Mutations in an antibody Fv against a Modestobacter anti-sigma factor antagonist

The target is an anti-sigma factor antagonist from Modestobacter.

Target sequence: MSAPSGTRDLDVRVGMIDGGCTVTVVGEVDTLGAPVLGGCLDELLACPDVRAVELDLSGVTFLDSAGLTVLVRAHRTAEGSGRVLRLRCGTGRAVLRPLQLTGLVDVLTLADAPDGLSRHLNV

Starting Fv, with VH and VL each numbered sequentially: VH: QVQLVQSGAEVKKPGSSVKVSCKASGYTSDDDIVHWVRQAPGQGLEWIGVIDPFIGMAAYNQKFKGRATITADKSTSTAYMELSSLRSEDTAVYYCARGRFENPYSISPFDVWGQGTLVTVSS VL: QIQLTQSPSSLSASVGDRVTITCSASSSVSSVYWYQQKPGKAPKAWIYKTSNLASGVPSRFSGSGSGTDYTLTISSLQPEDFATYYCQQSSNGRWTFGGGTKVEIK

Folding the sequences together gives this model.
Amino acid sequence: MSAPSGTRDLDVRVGMIDGGCTVTVVGEVDTLGAPVLGGCLDELLACPDVRAVELDLSGVTFLDSAGLTVLVRAHRTAEGSGRVLRLRCGTGRAVLRPLQLTGLVDVLTLADAPDGLSRHLNV
Amino acid sequence: QVQLVQSGAEVKKPGSSVKVSCKASGYTSDDDIVHWVRQAPGQGLEWIGVIDPFIGMAAYNQKFKGRATITADKSTSTAYMELSSLRSEDTAVYYCARGRFENPYSISPFDVWGQGTLVTVSS
Amino acid sequence: QIQLTQSPSSLSASVGDRVTITCSASSSVSSVYWYQQKPGKAPKAWIYKTSNLASGVPSRFSGSGSGTDYTLTISSLQPEDFATYYCQQSSNGRWTFGGGTKVEIK
Repeated sequence: MSAPSGTRDLDVRVGMIDGGCTVTVVGEVDTLGAPVLGGCLDELLACPDVRAVELDLSGVTFLDSAGLTVLVRAHRTAEGSGRVLRLRCGTGRAVLRPLQLTGLVDVLTLADAPDGLSRHLNV
Repeated sequence: QVQLVQSGAEVKKPGSSVKVSCKASGYTSDDDIVHWVRQAPGQGLEWIGVIDPFIGMAAYNQKFKGRATITADKSTSTAYMELSSLRSEDTAVYYCARGRFENPYSISPFDVWGQGTLVTVSS
Repeated sequence: QIQLTQSPSSLSASVGDRVTITCSASSSVSSVYWYQQKPGKAPKAWIYKTSNLASGVPSRFSGSGSGTDYTLTISSLQPEDFATYYCQQSSNGRWTFGGGTKVEIK
């Protein structure tokens, strides 16, 4: 399943790995893009053979409340079915600022640490 | 250095709304966010919510969700907090305060505060 | 959500005394922040990230702690230190304040 065509298209690509998949997202996860990503995650998290999803958001350039809703829903779905959803956020402001502002950095499972810093600065 | 200047004191009747402004002057940055905090007479500090003017996203203390609306106008460097359905227990000094993103995973606390706006709710 | 409990709620001490204020979190936090507020004034940032003094804060102030237990200490209380002190944590888009500690001079 790929993002819609256009000048501001969201690109969603799925790669299969042992025990799960990777989902690579490039572009804007807004009112137009969020349903595309949401549909993709819903399908993967319903597949019995997919036990872990690594969601790579490092190519995302914009993330609004519609996108955040998709992430929260996918998180809850994974939790409720014993699956793992892990987010790679990268170091860009477009993903991290919304997650920090809303407190979702402590709810969602984040896979990476930017520039050697921990998600929790416990030093 | 930044200064936050708030609108003047207000007297309101129960059931009405109030909108308090907070204008930033001096050096500002795209990393700045604006918090709203209130303090009832003789009481402690209570966080209401925050806005990130750069991405246009607000987040709220659950207690105030549905009654508080926080907005910002980047062109005037002014943030606003509107509280609806006022009750006598909403009588308080309302402060704006600046925080800022320090790195992808860290937000500073409230390093610059406005002078406060007394809102009195009485019949 | 994390609750912060400050102790004591108020205290009286003499100039020159060592004063310690505690802030206990209901669950572990990575750090706390402290604010000083004088009557009729807005709070001021006082201590950042548990132990770092804000600009202009006298060296008689210090902060320490980890996990759930944090302190603010004034090594030799001065008359200008009369104020209410608030701790705060800022995890997860939830900015929670303690109830405050009022420091009065005998």

All structures and binding effects described here come from computational prediction, and none has been measured.

1. Do VH F101T and VH Y105H together leave binding intact? Result: No, they are predicted to impair it severely. In the starting design, which serves as the first template, VH Phe101 lies against target Arg97 and Gln100, and VH Tyr105 against target Leu96, Ala113 and Pro114. With smaller, more polar side chains at both CDR-H3 positions, the mutant cannot be placed reliably on the target. Lost aromatic packing is a plausible cause, though neither mutation can be blamed individually. The template stays.

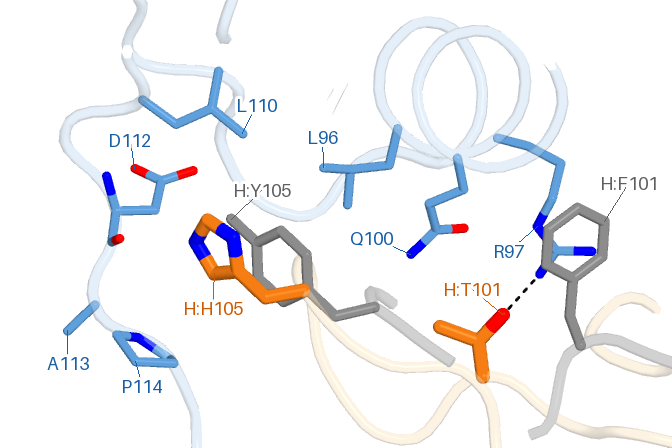
VH F101T and Y105H near target Leu96, Arg97, Gln100 and Pro114, with old side chains in gray, new ones in orange and target residues in blue. In every panel, a dashed line is a polar contact in that particular model; the text goes by what most predictions agree on, which may be fewer bonds.

2. Does binding get worse or better with VH F54D plus VL G93R? Result: Most likely neither, as predicted binding is about the same. VH Phe54 in CDR-H2 rests against target Arg97, whereas the aspartate forms salt bridges with target Arg93 and Arg97. In CDR-L3, VL Gly93 only grazes target Gln100 through Gly103, and the arginine reaches target Gly103 and Val107. Charge pairing may compensate for the lost ring, or the two mutations may offset each other. Neither is kept.

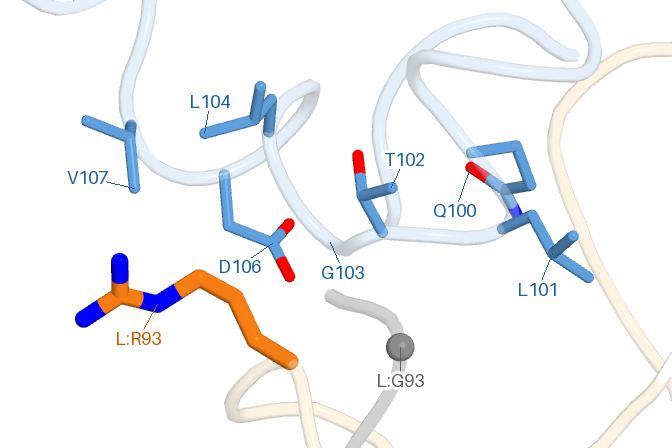
VL G93R beside target Gln100 through Leu104, Asp106 and Val107.

3. Does the mutant with VH I55M and VH M57F retain less affinity than the template? Result: No, it is predicted to hold more. In CDR-H2, VH Phe57 keeps the methionine's contacts with target Asp64, Leu68, Pro98 and Leu101 and adds Thr102, suggesting that a ring fills this largely nonpolar patch better. VH residue 55 moves from target Arg97 and Pro98 to Arg93 and Ala94, and VH Phe54 also shifts from Arg97 to Arg93. Target Leu101 gains VH Phe101 and VL Trp95 as partners while losing VH Asp52. This comparison alone cannot divide the credit. Both mutations enter the template.

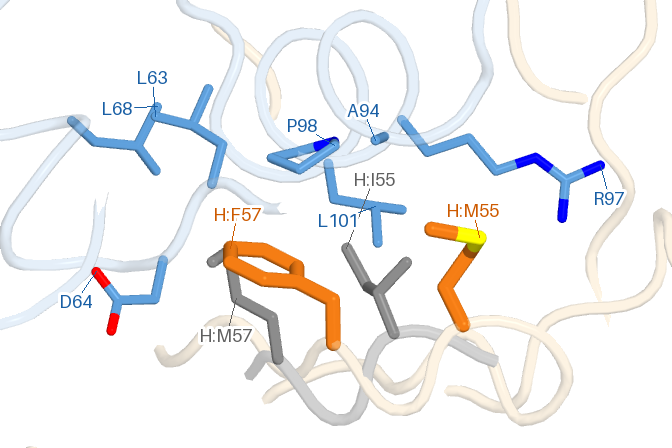
VH I55M and M57F with target Asp64, Leu68, Ala94, Arg97, Pro98 and Leu101.

4. Is the mutant with VH F54R and VH A59R a stronger or weaker binder than the template? Result: Much weaker, by prediction. In the template, VH Phe54 contacts target Arg93, and the small VH Ala59 sits against target Leu101. The mutant yields no dependable bound structure. The first arginine may be repelled by target Arg93 and Arg97, and the second may crowd the leucine, but their effects are not separated. Both are discarded.

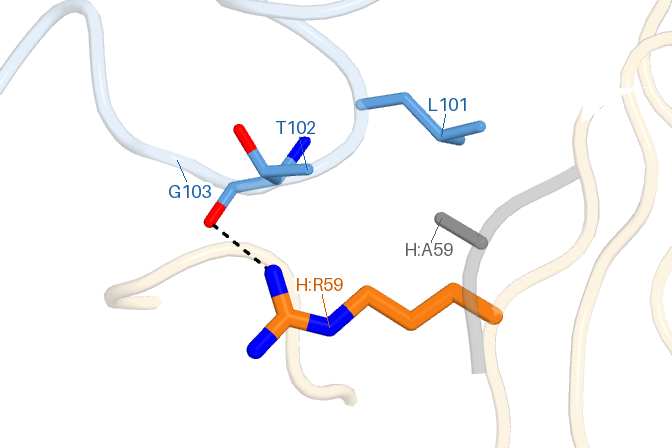
VH A59R near target Leu101, Thr102 and Gly103.

5. Should I prioritize VH M55I when choosing which binders to make? Result: Yes, predicted binding rises. The methionine contacts target Arg93 and Ala94, while the restored isoleucine returns to target Arg97 and Pro98. Its compact, branched shape seems to suit that surface, even though VH Ile107 loses contact with target Gln100. The mutant becomes the template. It differs from the start only by VH M57F, which establishes that mutation as a predicted gain in its own right.

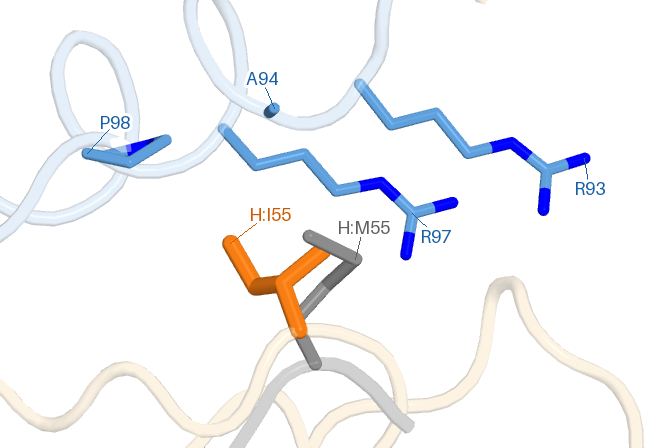
VH M55I with target Arg93, Ala94, Arg97 and Pro98.

6. Gain, loss or no change from VH P104N? Result: No appreciable change in predicted binding. The backbone of VH Pro104, in CDR-H3, hydrogen-bonds to target Gln100, whereas the asparagine only brushes that residue. Neither the proline ring nor this particular bond appears essential here. The template keeps its proline.

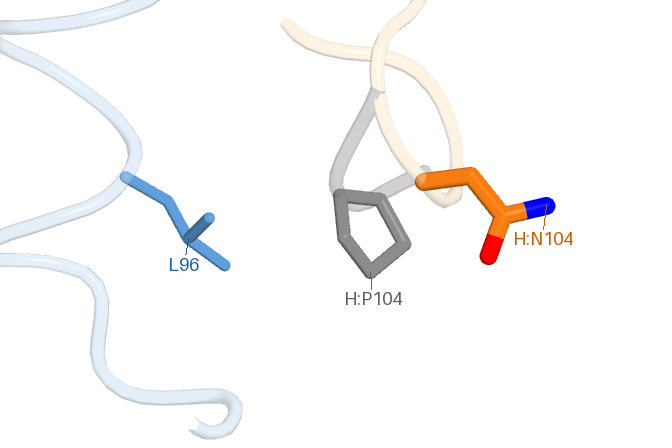
VH P104N near target Leu96.

7. Do VH I55V and VL G93L together leave binding intact? Result: No, modelled binding is badly impaired. The shorter valine keeps target Arg97 but trades Pro98 for Arg93. VL Gly93 has a backbone-to-backbone hydrogen bond with target Gln100 in this template, and the leucine gives it up to lie against target Leu121. VL Asn92 also parts from target Gln100 and Val105, and VH Ala59 from target Leu101. CDR-L3 may be displaced, but mutant 2 tolerates arginine at VL position 93 in another background, so bulk alone is an incomplete explanation and the valine may contribute. Neither mutation is kept.

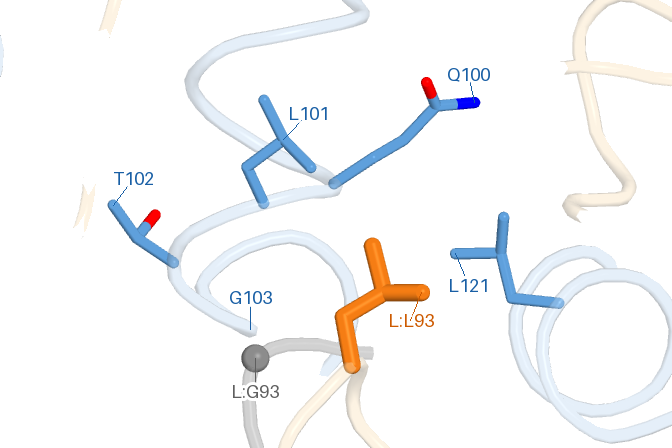
VL G93L with target Gln100 through Gly103 and Leu121.

8. Does binding to the target get worse or better with VH D52G? Result: Far worse, according to the prediction. VH Asp52 in CDR-H2 forms a salt bridge with target Arg97. Glycine removes the charged side chain and may loosen the loop, and no convincing complex emerges. Because this mutation stands alone, it points to the aspartate as an anchor of the interface. The template is unchanged.

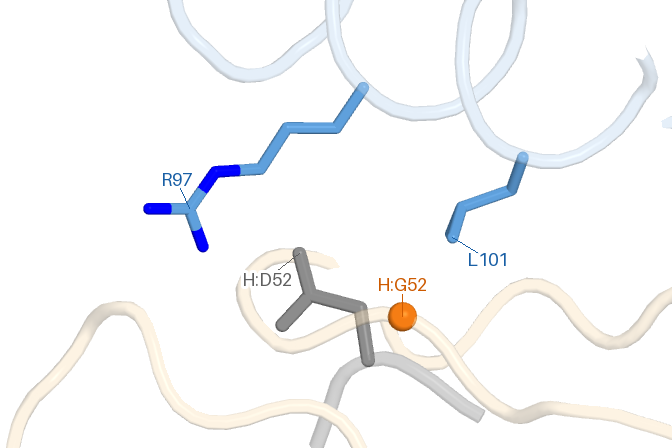
VH D52G, laid onto the template's pose, with target Arg97 and Leu101.

9. Does the mutant with VH S106H and VL R94P retain less affinity than the template? Result: No, its computed affinity is higher. VH residue 106 only skims target Gln100, whether serine or histidine, and VL residue 94 exchanges a marginal contact with target Asp106 for one with Thr102. These direct contacts do not explain the gain. Elsewhere, VL Asn92 acquires a hydrogen bond to the backbone of target Leu117, while VH Phe101 loses contact with target Gln100. Proline might stiffen CDR-L3 in a useful shape, but neither mutation is tested alone. Both are carried into the template.

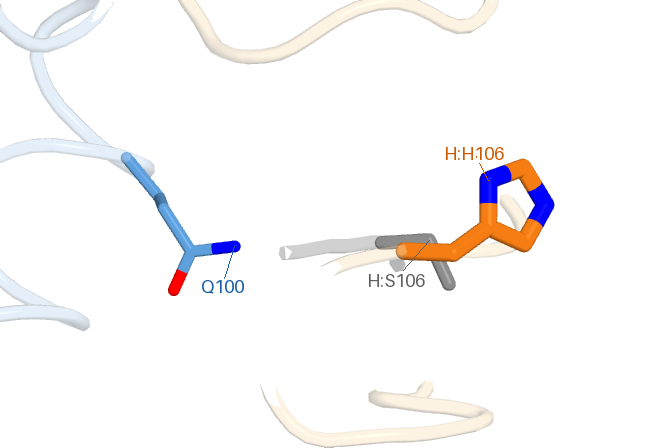
VH S106H beside target Gln100.

10. Is the VH D52S mutant a stronger or weaker binder than the template? Result: It is predicted to be much weaker. Serine can form hydrogen bonds but cannot replace the salt bridge from VH Asp52 to target Arg97, and the mutant's position on the target becomes uncertain. Since serine fares as glycine does, the missing carboxylate is a likelier cause than extra backbone flexibility. The aspartate stays.

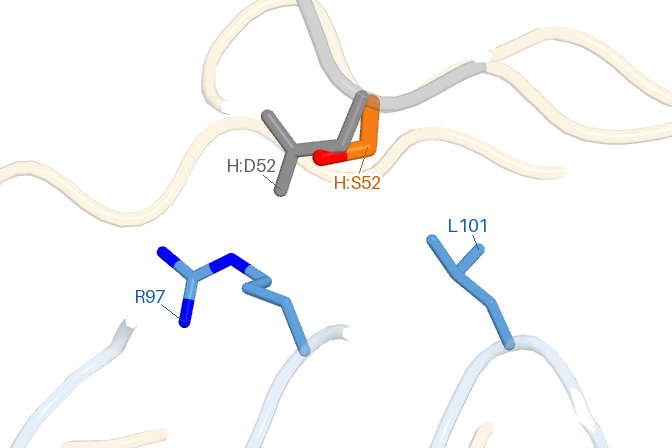
VH D52S with target Arg97 and Leu101.

11. Should I prioritize VH N103D when choosing which binders to make? Result: There is no particular reason to, as expected binding is about unchanged. Neither asparagine nor aspartate at this CDR-H3 position makes a lasting contact with the target. An added negative charge presumably offers little without a partner in reach. The mutation is not adopted.

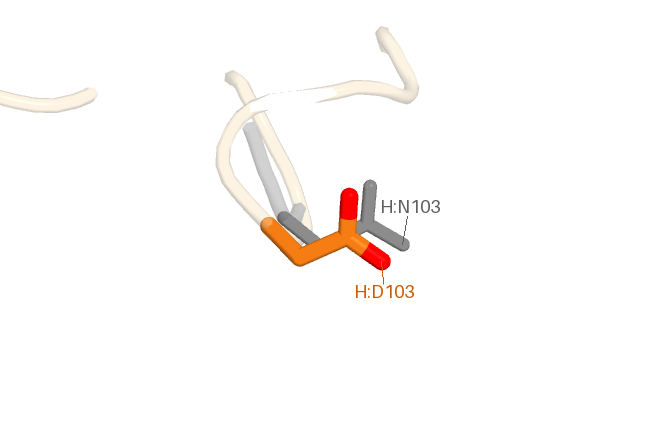
VH N103D, with no target residue close enough to be drawn.

12. Gain, loss or no change from VH V50L? Result: A large predicted loss. Both valine and leucine at this CDR-H2 position touch target Leu101. In the mutant, however, that target residue gains contact with VH Ile33 and loses VH Ala59, and the hydrogen bond from VL Asn92 to target Leu117 disappears. The longer side chain probably nudges the target out of a close fit, so size may matter here even when the chemistry is conserved. The template keeps its valine.

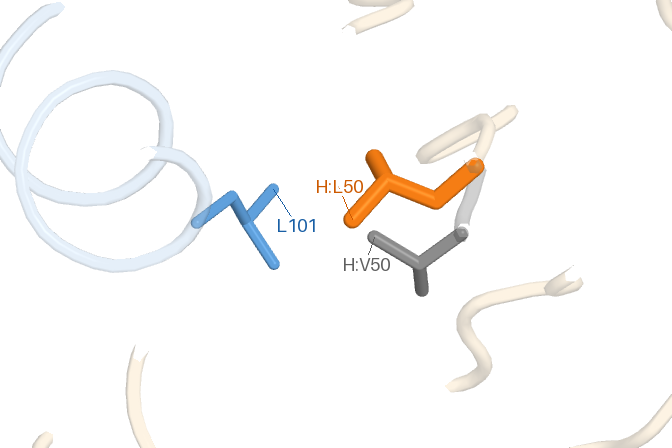
VH V50L beside target Leu101.

13. Do VH F57R and VH F110P together leave binding intact? Result: No, computed binding falls sharply, and no trustworthy bound arrangement remains. VH Phe57 covers target Asp64, Leu68, Pro98, Leu101 and Thr102. Arginine could in principle pair with that aspartate, but it would also bring charge onto a mostly nonpolar surface. VH Phe110 has no consistent target contact, although proline there could distort the base of CDR-H3. Either mutation could be responsible, and both are dropped.

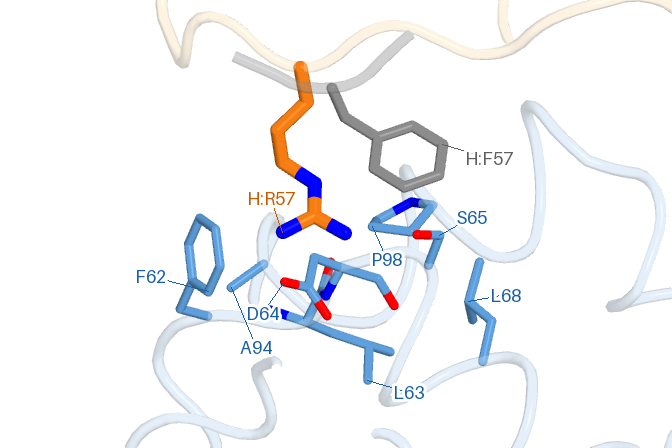
VH F57R, laid onto the template's pose, near target Phe62 through Ser65, Leu68 and Pro98.

14. Does binding get worse or better with VH I55D? Result: Worse, the prediction suggests. The isoleucine rests on target Arg97 and Pro98, whereas the aspartate finds no stable partner despite the nearby arginines. The salt bridge from VH Asp52 to target Arg97 is lost, as are hydrogen bonds from VH Tyr105 to target Gln100 and from VL Asn92 to target Leu117. New hydrogen bonds, from the VH Asp30 backbone to target Arg93 and from VL Asn92 to target Gln100, apparently do not compensate. This position seems to need nonpolar packing more than charge, and the isoleucine stays.

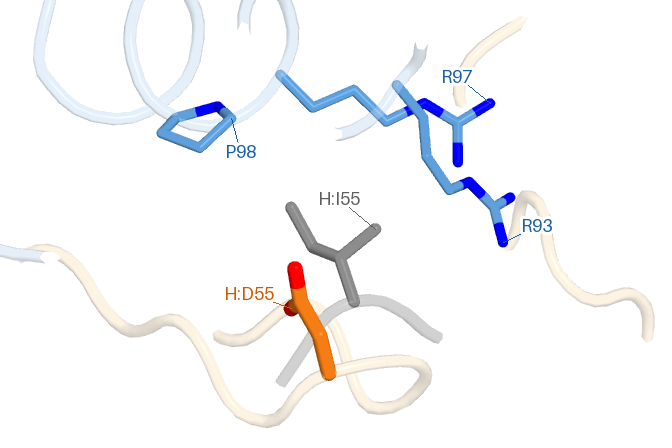
VH I55D with target Arg93, Arg97 and Pro98.

15. Does the mutant with VH D52N and VH Y105L retain less affinity than the template? Result: Yes, it is predicted to retain far less. In the template, VH Asp52 pairs with target Arg97, while VH Tyr105 lies against target Pro114 and Leu117 and hydrogen-bonds through its backbone to target Gln100. The mutant settles into no clear binding mode. Asparagine resembles aspartate in shape but lacks its charge, so the outcome agrees with mutants 8 and 10, though losing the tyrosine ring may also matter. The template stands.

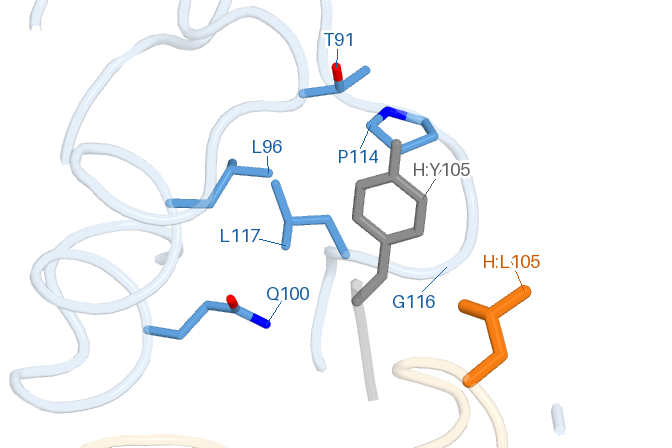
VH Y105L, laid onto the template's pose, with target Leu96, Gln100, Pro114 and Leu117.

16. Is the mutant with VH F57R and VH P104I a stronger or weaker binder than the template? Result: Far weaker, as modelled. The mutations replace the ring covering the patch around target Leu68 and Pro98, and the proline whose backbone bonds to target Gln100. The resulting complex is too uncertain to show new contacts. VH F57R is the likelier cause, since it also occurs in mutant 13 and VH position 104 tolerates asparagine, but it is never tested alone. Neither mutation is kept.

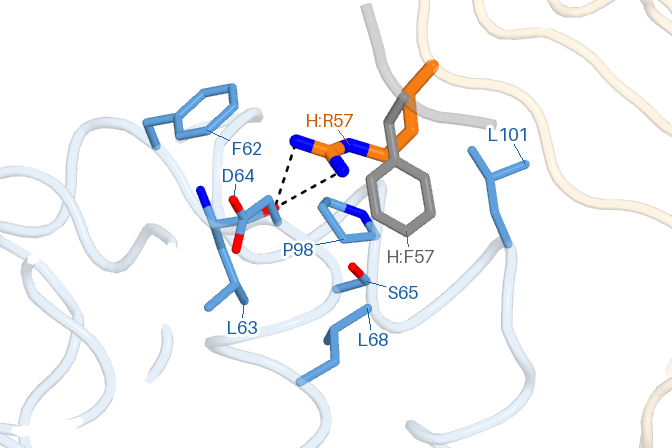
VH F57R near target Asp64, Leu68, Pro98 and Leu101.

The best design overall is mutant 9, which carries VH M57F, VH S106H and VL R94P and is predicted to bind far better than the starting Fv.

Final sequence: VH: QVQLVQSGAEVKKPGSSVKVSCKASGYTSDDDIVHWVRQAPGQGLEWIGVIDPFIGFAAYNQKFKGRATITADKSTSTAYMELSSLRSEDTAVYYCARGRFENPYHISPFDVWGQGTLVTVSS VL: QIQLTQSPSSLSASVGDRVTITCSASSSVSSVYWYQQKPGKAPKAWIYKTSNLASGVPSRFSGSGSGTDYTLTISSLQPEDFATYYCQQSSNGPWTFGGGTKVEIK

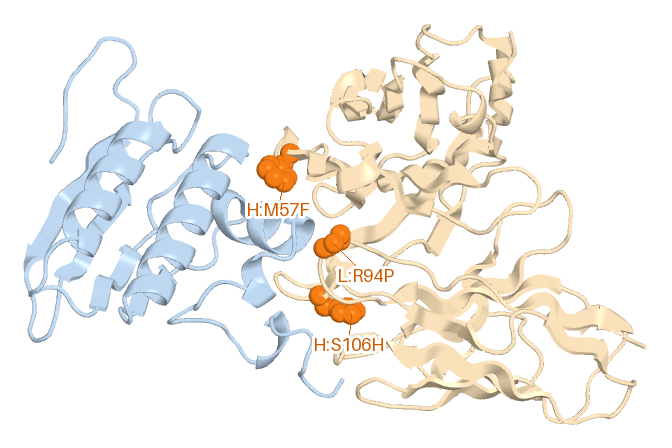
The whole final complex, with the target in pale blue, the binder in pale orange and side chains that differ from the start as orange spheres.

The predictions favor a binder that meets the target's arginines with well-placed acidic side chains and fits closely around the neighboring nonpolar surface. The clearest requirement is aspartate at VH position 52, opposite target Arg97. VH Asp31 also pairs with target Arg93 and Arg97, though no mutant tests it. For packing, the favored residues are an aromatic VH Phe57 over target Leu68, Pro98 and Leu101, a branched VH Ile55 against target Arg97 and Pro98, and the small VH Val50 and Ala59 beside target Leu101.

The favored design also keeps the rings of VH Phe101, on target Arg97 and Leu101, and VH Tyr105, on target Pro114 and Leu117. VL Gly93 hydrogen-bonds to the target backbone at Gln100 and Gly103, and VL Asn92 does so at Leu117. Support for these residues, as for VH Ala59, comes only from modelled contacts or paired mutations. Likewise, VH His106 and VL Pro94 are favored as a pair, while VH positions 103 and 104 each tolerate a polar replacement.

The predictions argue against removing the charge at VH position 52, lengthening VH Val50 to leucine, or replacing VH Ile55 with aspartate or methionine. With less certainty, they also disfavor arginine at VH positions 54, 57 and 59, smaller side chains at VH positions 101 and 105, and the combination of VH I55V with VL G93L.